# A helical minibinder against a bacterial DNA methyltransferase

We began with a 70-residue minibinder that laid two helices across a mostly helical face of its target, a DNA (cytosine-5-)-methyltransferase from a Bacillota bacterium. Every structure and outcome here was predicted by a model, and none was tested experimentally.

Target sequence: MSAKPSKKVIRNFGETKGEAIMRQALEMKKIPFEQEAMIGYYRVDFLIESAKAVIEIDGVSHIVLDTQKRDMRKSDFLQEQGYILFRFSDEAIFKDVFACLAEVQQHIKAYSKWKVTPGS

Starting binder: QPRRLSEEEKARLLREARERANREMRRWQREDDRWYASGDRSSEKMEEFRRRMREILQRFIDTFDAVMAN

Predicted starting complex, target first:
């Protein structure tokens, strides 16, 4: 009797496996972050405020057209606010989360170099 | 244990540790796909998944730290 189980993807019960892997990787690398942060109207999976970086982990629901349009508007908004968006699929995370995180860490390193000079 | 290992050997050890971690994560992905298809125990499997991933990642980090301390 597997009638469509109601999706209680409301809060912490909705963390996907890809998100859990990235979260644990961020924690082990001691990179400060906020999970499910709000930037304007948009909720993002991970925010690394010190480097103006956002990480989004895309699951299978990404193929819905309304989701794709919203993703484009979110990306434009975040870029307009000065954030860099890193988007990874669940599959990419399962294959090699360290490769994904290396891209983010490369940005963090570059951003720190820039941040030292400007008062912003 | 500064420099007891050559830079080449350090790189090899870290690559092997990373590959091992990635293989184990892919194993868990396959098991998880079967559970997801069953549709039934996401929260208990999710907690087990989190614990297993933490162990895999921690082993990689421990290896990284040990190699870099050499």
């Amino acid at each position: 009797m597997s009638a469509k189980p109601s999706k209680k993807v409301i809060r912490n019960f909705g963390e996907t496996k890809g998100e859990a892997i990235m979260r644990q990787a961020l924690e082990m690398k001691k990179i400060p972050f906020e999970q499910e942060a709000m930037i304007g109207y948009y909720r993002v999976d991970f925010l690394i405020e010190s480097a103006k970086a956002v990480i989004e982990i895309d699951g299978v629901s990404h193929i819905v057209l309304d989701t794709q349009k919203r993703d484009m508007r979110k990306s434009d908004f975040l870029q307009e606010q000065g954030y860099i968006l890193f988007r990874f699929s669940d599959e990419a995370i399962f294959k090699d989360v360290f490769a994904c995180l290396a891209e983010v860490q490369q940005h963090i390193k570059a951003y720190s170099k820039w941040k030292v000079t400007p008062g912003s | 244990q500064p420099r007891r290992l050559s830079e080449e050997e350090k790189a090899r050890l870290l690559r092997e540790a990373r590959e091992r971690a990635n293989r184990e994560m892919r194993r868990w992905q396959r098991e998880d796909d079967r559970w997801y298809a069953s549709g039934d125990r996401s929260s208990e499997k999710m907690e087990e998944f989190r614990r297993r991933m933490r162990e895999i990642l921690q082993r990689f980090i421990d290896t990284f730290d040990a190699v870099m301390a050499n």

In the middle of the interface, the binder's second helix set F49, M53, L57, F60 and I61 against a hydrophobic patch around the target's I21, M28, F94 and F98. Nearby, the binder's R18, D32 and R50 formed salt bridges with the target's D96, K17 and E15, respectively. Each substitution was made in the binder, always building on the best design so far.

## 1. M46Q and R50S

M46 rested against the target's K17. R50 paired with the target's E15, hydrogen-bonded through backbone to Q24 and lay near the like-charged R23. Per the model, binding after M46Q and R50S fell below that of the starting design. No reliable pose emerged, and neither substitution could be blamed alone.

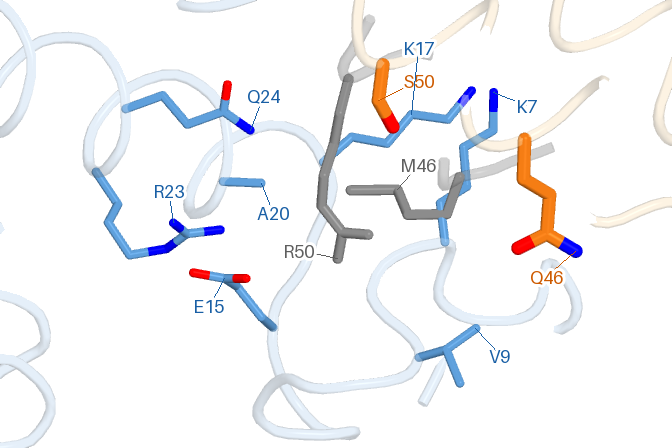
R50S and M46Q, with old side chains in gray, new ones in orange, and target residues including E15, K17 and R23 in blue. In every panel, a dashed line is a polar contact in that particular model; the discussion ignores those that don't recur across predictions.

## 2. F49Y, L57M and F60Y

F49 touched the target's K17, I21 and F94, L57 its Q24, M28 and F98, and F60 its F98. Predicted affinity following these substitutions turned out much lower, and the binder's placement was uncertain. Burying new hydroxyls may have been costly, though the methionine could also have mattered.

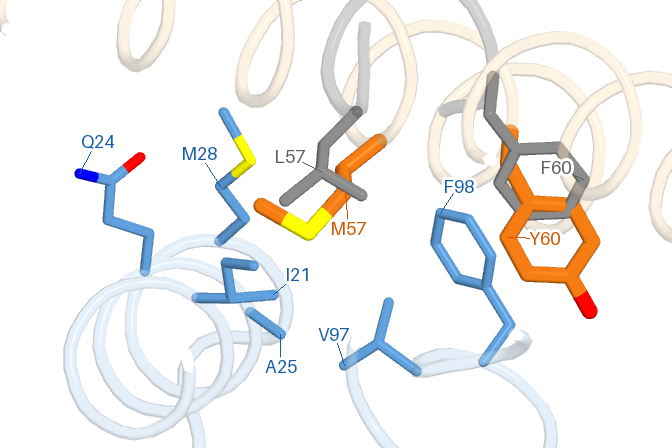
L57M and F60Y near the target's Q24, M28 and F98.

## 3. N22R and R50N

N22 hydrogen-bonded to the target's D96, and R50 bridged to its E15. With N22R and R50N, the complex was expected to form about as readily, so the starting design stayed. The pose shifted: R22 leaned on the target's K95, N50 grazed its R11, and the binder's M46 moved to the target's R11 and N12. New contacts perhaps offset the lost ones.

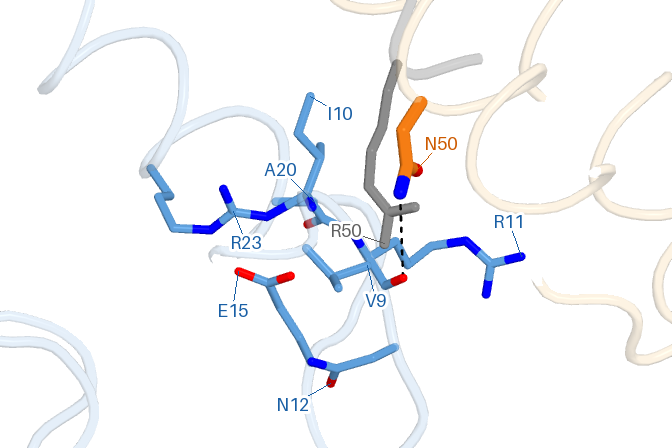
R50N near the target's R11, E15 and R23.

## 4. L57E

L57 nestled among the target's Q24, M28 and F98. Following L57E, predicted binding was reduced, with no dependable pose. A carboxylate probably paid too much for shedding water in such oily surroundings.

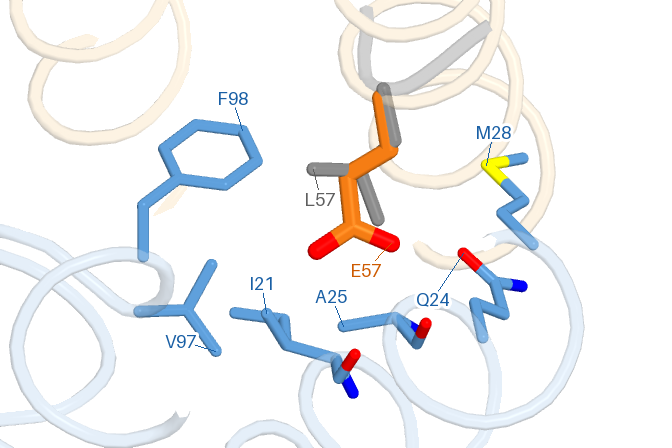
L57E, laid onto the earlier pose, beside the target's Q24, M28 and F98.

## 5. Q29E, S38A and R54G

Q29 touched the target's F94, S38 had no lasting contact, and R54 lay against the target's M28 with a backbone hydrogen bond to Q24. Following these substitutions, the target was predicted to be bound far better than by the starting design, and all three were carried forward.

E29 still touched the target's F94, and G54 kept the backbone bond. The binder's W35 reached the target's K17 as D32 let go, and the binder's N22 bonded to the backbone of the target's K95. Removing the bulky arginine may have let the helix settle better, but no design isolated that effect.

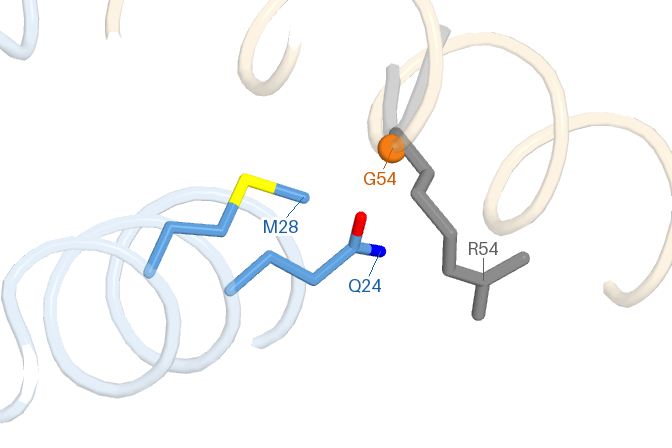
R54G opposite the target's Q24 and M28.

## 6. I61F

I61 contacted the target's M28 and K29. Carrying I61F, the binder was predicted to be far stronger than the best design so far, and it took that place. F61 kept both contacts and reached the target's F98, while the binder's L57 gained the target's A25. The larger ring probably covered hydrophobic surface that isoleucine had left open.

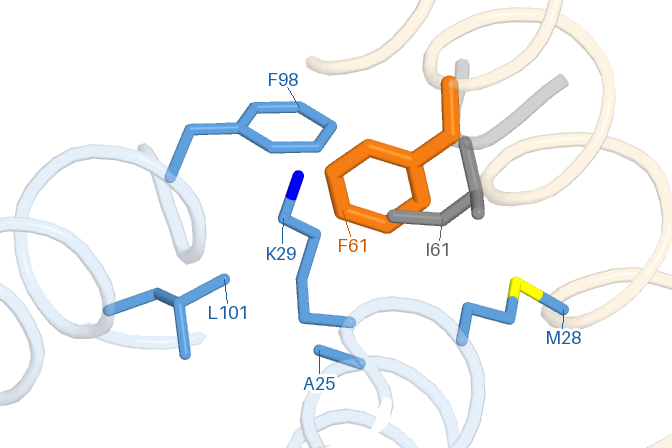
I61F among the target's M28, K29, F98 and L101.

## 7. M25I and D32Y

M25 touched the target's I21 and V97, and D32 was by now paired with its K17 again. Per the model, binding after M25I and D32Y moved upward, and both were kept.

I25 only brushed the hydrophobic patch, while Y32 lay against the target's K17. The binder's E29 now formed a salt bridge with that lysine, and its R26 another with the target's E91. These pairings may have helped, though neither substitution was tested alone.

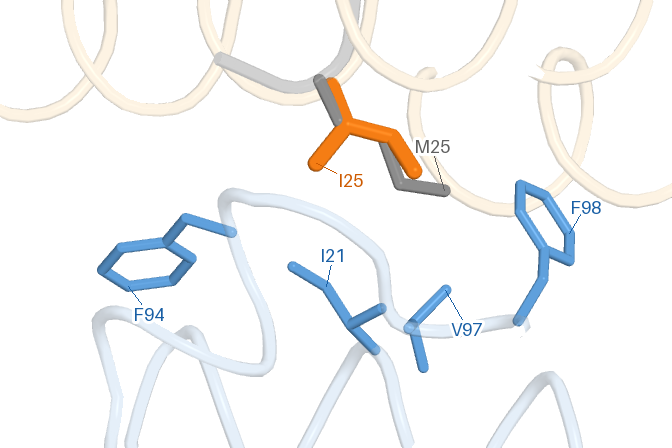
M25I near the target's I21, F94, V97 and F98.

## 8. L57F

L57 now contacted the target's Q24, A25, M28 and F98. Computed affinity following L57F turned out lower. The ring also reached the target's I21 and V97, but the binder's Q58 and F61 lost their contacts with the target's M28 and F98, respectively. The extra bulk apparently came at its neighbors' expense.

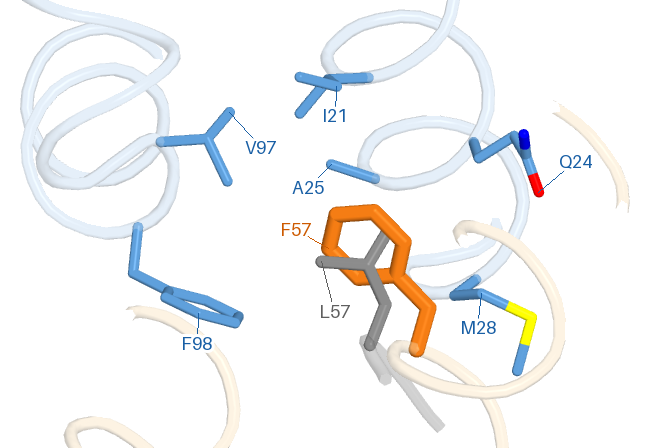
L57F among the target's I21, M28, V97 and F98.

## 9. F61Y

F61 sat against the target's M28, K29, F98 and L101. With F61Y, the complex was expected to form much less readily, and the model could not place it reliably. Only a hydroxyl had been added, which suggested that this site lacked either room or a hydrogen-bonding partner for it.

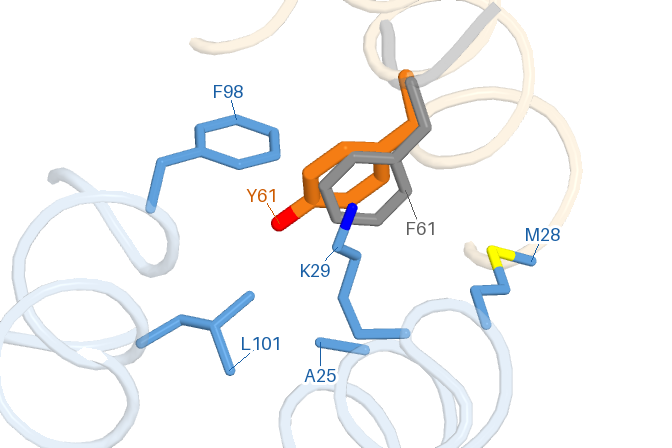
F61Y, laid onto the earlier pose, near the target's M28, F98 and L101.

## 10. G54F and F61H

G54 made the backbone bond to the target's Q24, and F61 lay among its M28, K29, F98 and L101. Following G54F and F61H, modeled binding was sharply reduced, leaving no trustworthy pose. Crowding at 54, a more polar ring at 61, or both could have been responsible.

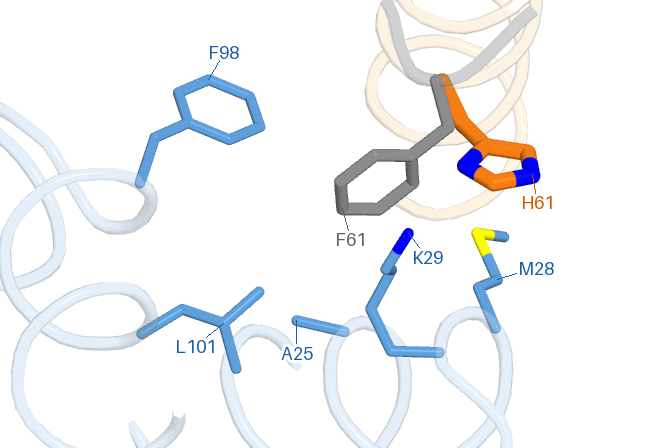
F61H, laid onto the earlier pose, near the target's M28, K29 and F98.

## 11. R50Y

R50 still paired with the target's E15. Following R50Y, the target was predicted to be bound far worse than by the best design so far. Y50 touched the target's A20 and kept the backbone bond, but the salt bridge vanished, as did the one from the binder's R26. Since design 3 had tolerated asparagine here, albeit with a second substitution and a shifted pose, lost charge may have been only part of the reason.

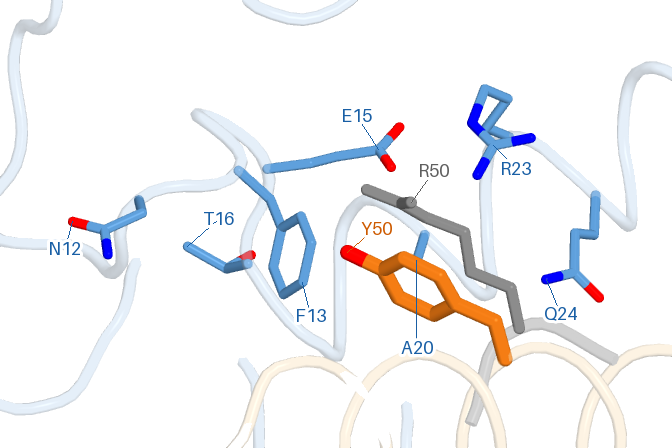
R50Y near the target's E15, A20 and Q24.

## 12. L57T

L57 spanned the target's Q24, A25, M28 and F98. Carrying L57T, the binder was expected to be much weaker. Of those four, threonine reached only M28 and F98, so it was probably too short and polar to fill the site.

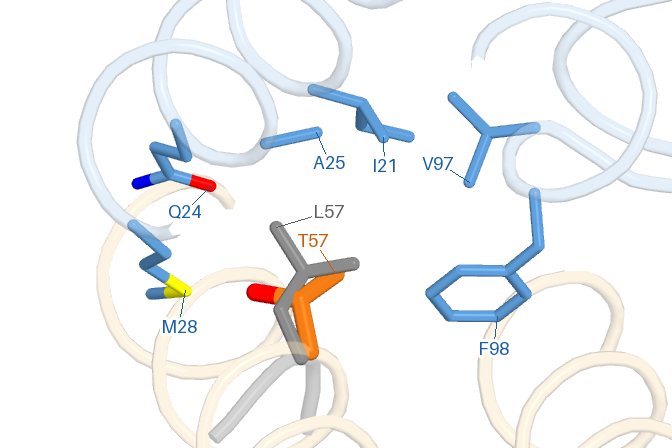
L57T beside the target's Q24, A25, M28 and F98.

## 13. A21L, E29Q and M46F

A21 touched the target's F98, E29 engaged its K17 and F94, and M46 skimmed the region around its T16. Per the model, binding after these substitutions dropped steeply. Without a settled pose, we could only suspect crowding by the larger side chains or the loss of E29's charge.

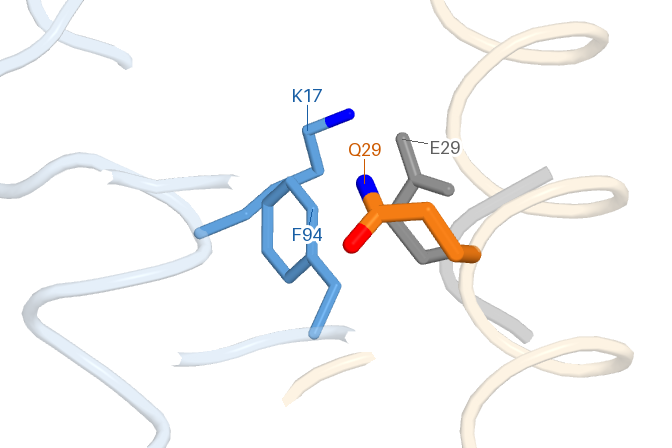
E29Q, laid onto the earlier pose, with the target's K17 and F94.

## 14. N22Y, M46L and L57S

N22 contacted the target's K95, D96 and F98, M46 made only glancing contacts, and L57 occupied the hydrophobic patch. Predicted affinity following these substitutions turned out far lower, with no clear pose. Given the threonine result, serine at 57 was a plausible cause, though not an isolated one.

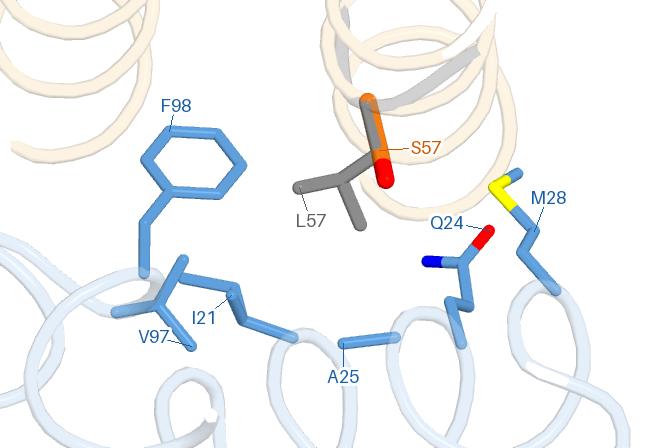
L57S, laid onto the earlier pose, near the target's A25, M28 and F98.

## 15. Y32F

Y32 lay against the target's K17. With Y32F, the complex was expected to form about as readily, and tyrosine stayed. Phenylalanine made the same contact, suggesting that the hydroxyl contributed little.

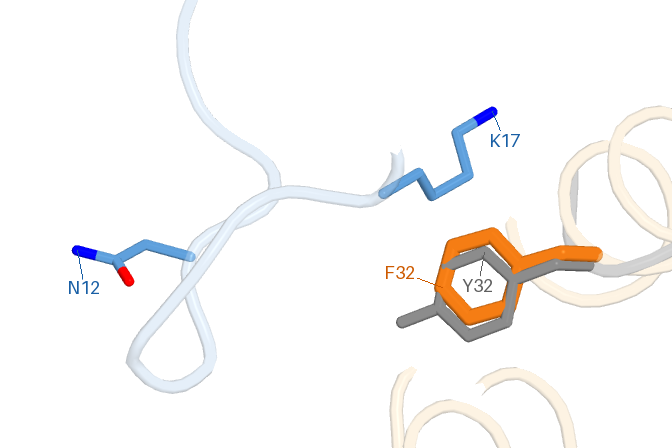
Y32F with the target's N12 and K17.

## 16. N22H and F49L

N22 bonded to the backbone of the target's K95, and F49 covered its K17 and I21. Following N22H and F49L, computed binding was greatly reduced, and the pose was uncertain. A disrupted hydrogen bond or thinner hydrophobic packing might have explained it.

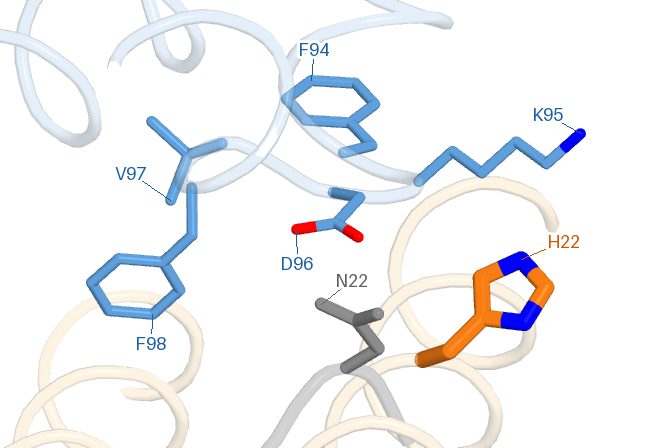
N22H near the target's K95, D96 and F98.

## 17. G54A, L57K and Q58N

G54 bonded to the target's Q24, while L57 and Q58 both touched its M28. Following these substitutions, the target was predicted to be bound far worse. No reliable contacts were available to explain why, but charge at 57 was a likely contributor, as with glutamate.

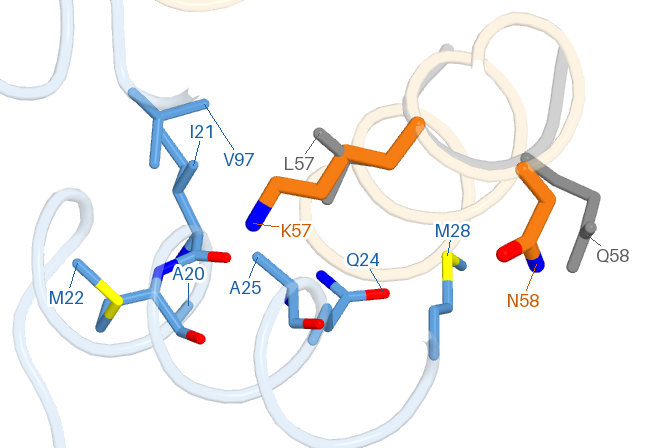
L57K and Q58N, laid onto the earlier pose, near the target's Q24, A25 and M28.

## What this target wants from a binder

The best overall was design 7, which carried M25I, Q29E, D32Y, S38A, R54G and I61F. It was predicted to bind far better than the start, through a confidently modeled interface.

Final binder: QPRRLSEEEKARLLREARERANREIRRWEREYDRWYAAGDRSSEKMEEFRRRMGEILQRFFDTFDAVMAN

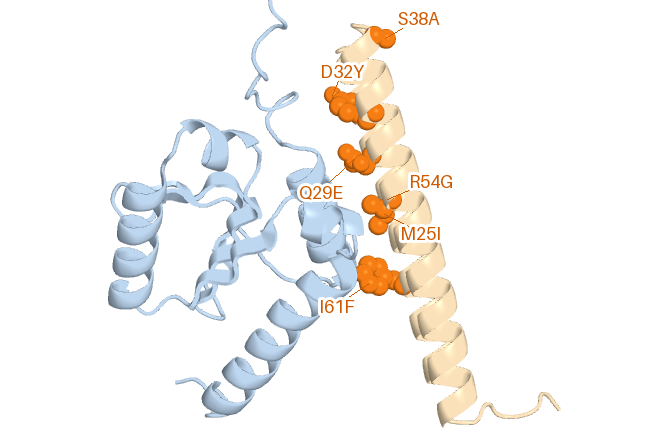
The final complex, with the target in pale blue, the binder in pale orange, and side chains that differ from the start as orange spheres.

The predictions favored a closely fitted hydrophobic center, with binder leucine 57 and phenylalanine 61 over the target's M28 and F98, supported by the binder's F49, M53 and F60. Glycine 54 accompanied a large gain, though its own share remained unknown.

Around that center, the favored design met the target's K17 with an aromatic ring at 32 and acidic residues at 29 and 33. Its N22 bonded to the target's backbone, and its arginines at 18, 26 and 50 paired with the target's D96, E91 and E15.

Finally, the predictions argued against charged, small polar or aromatic side chains at binder position 57, a hydroxyl on the ring at 61, and tyrosine at 50.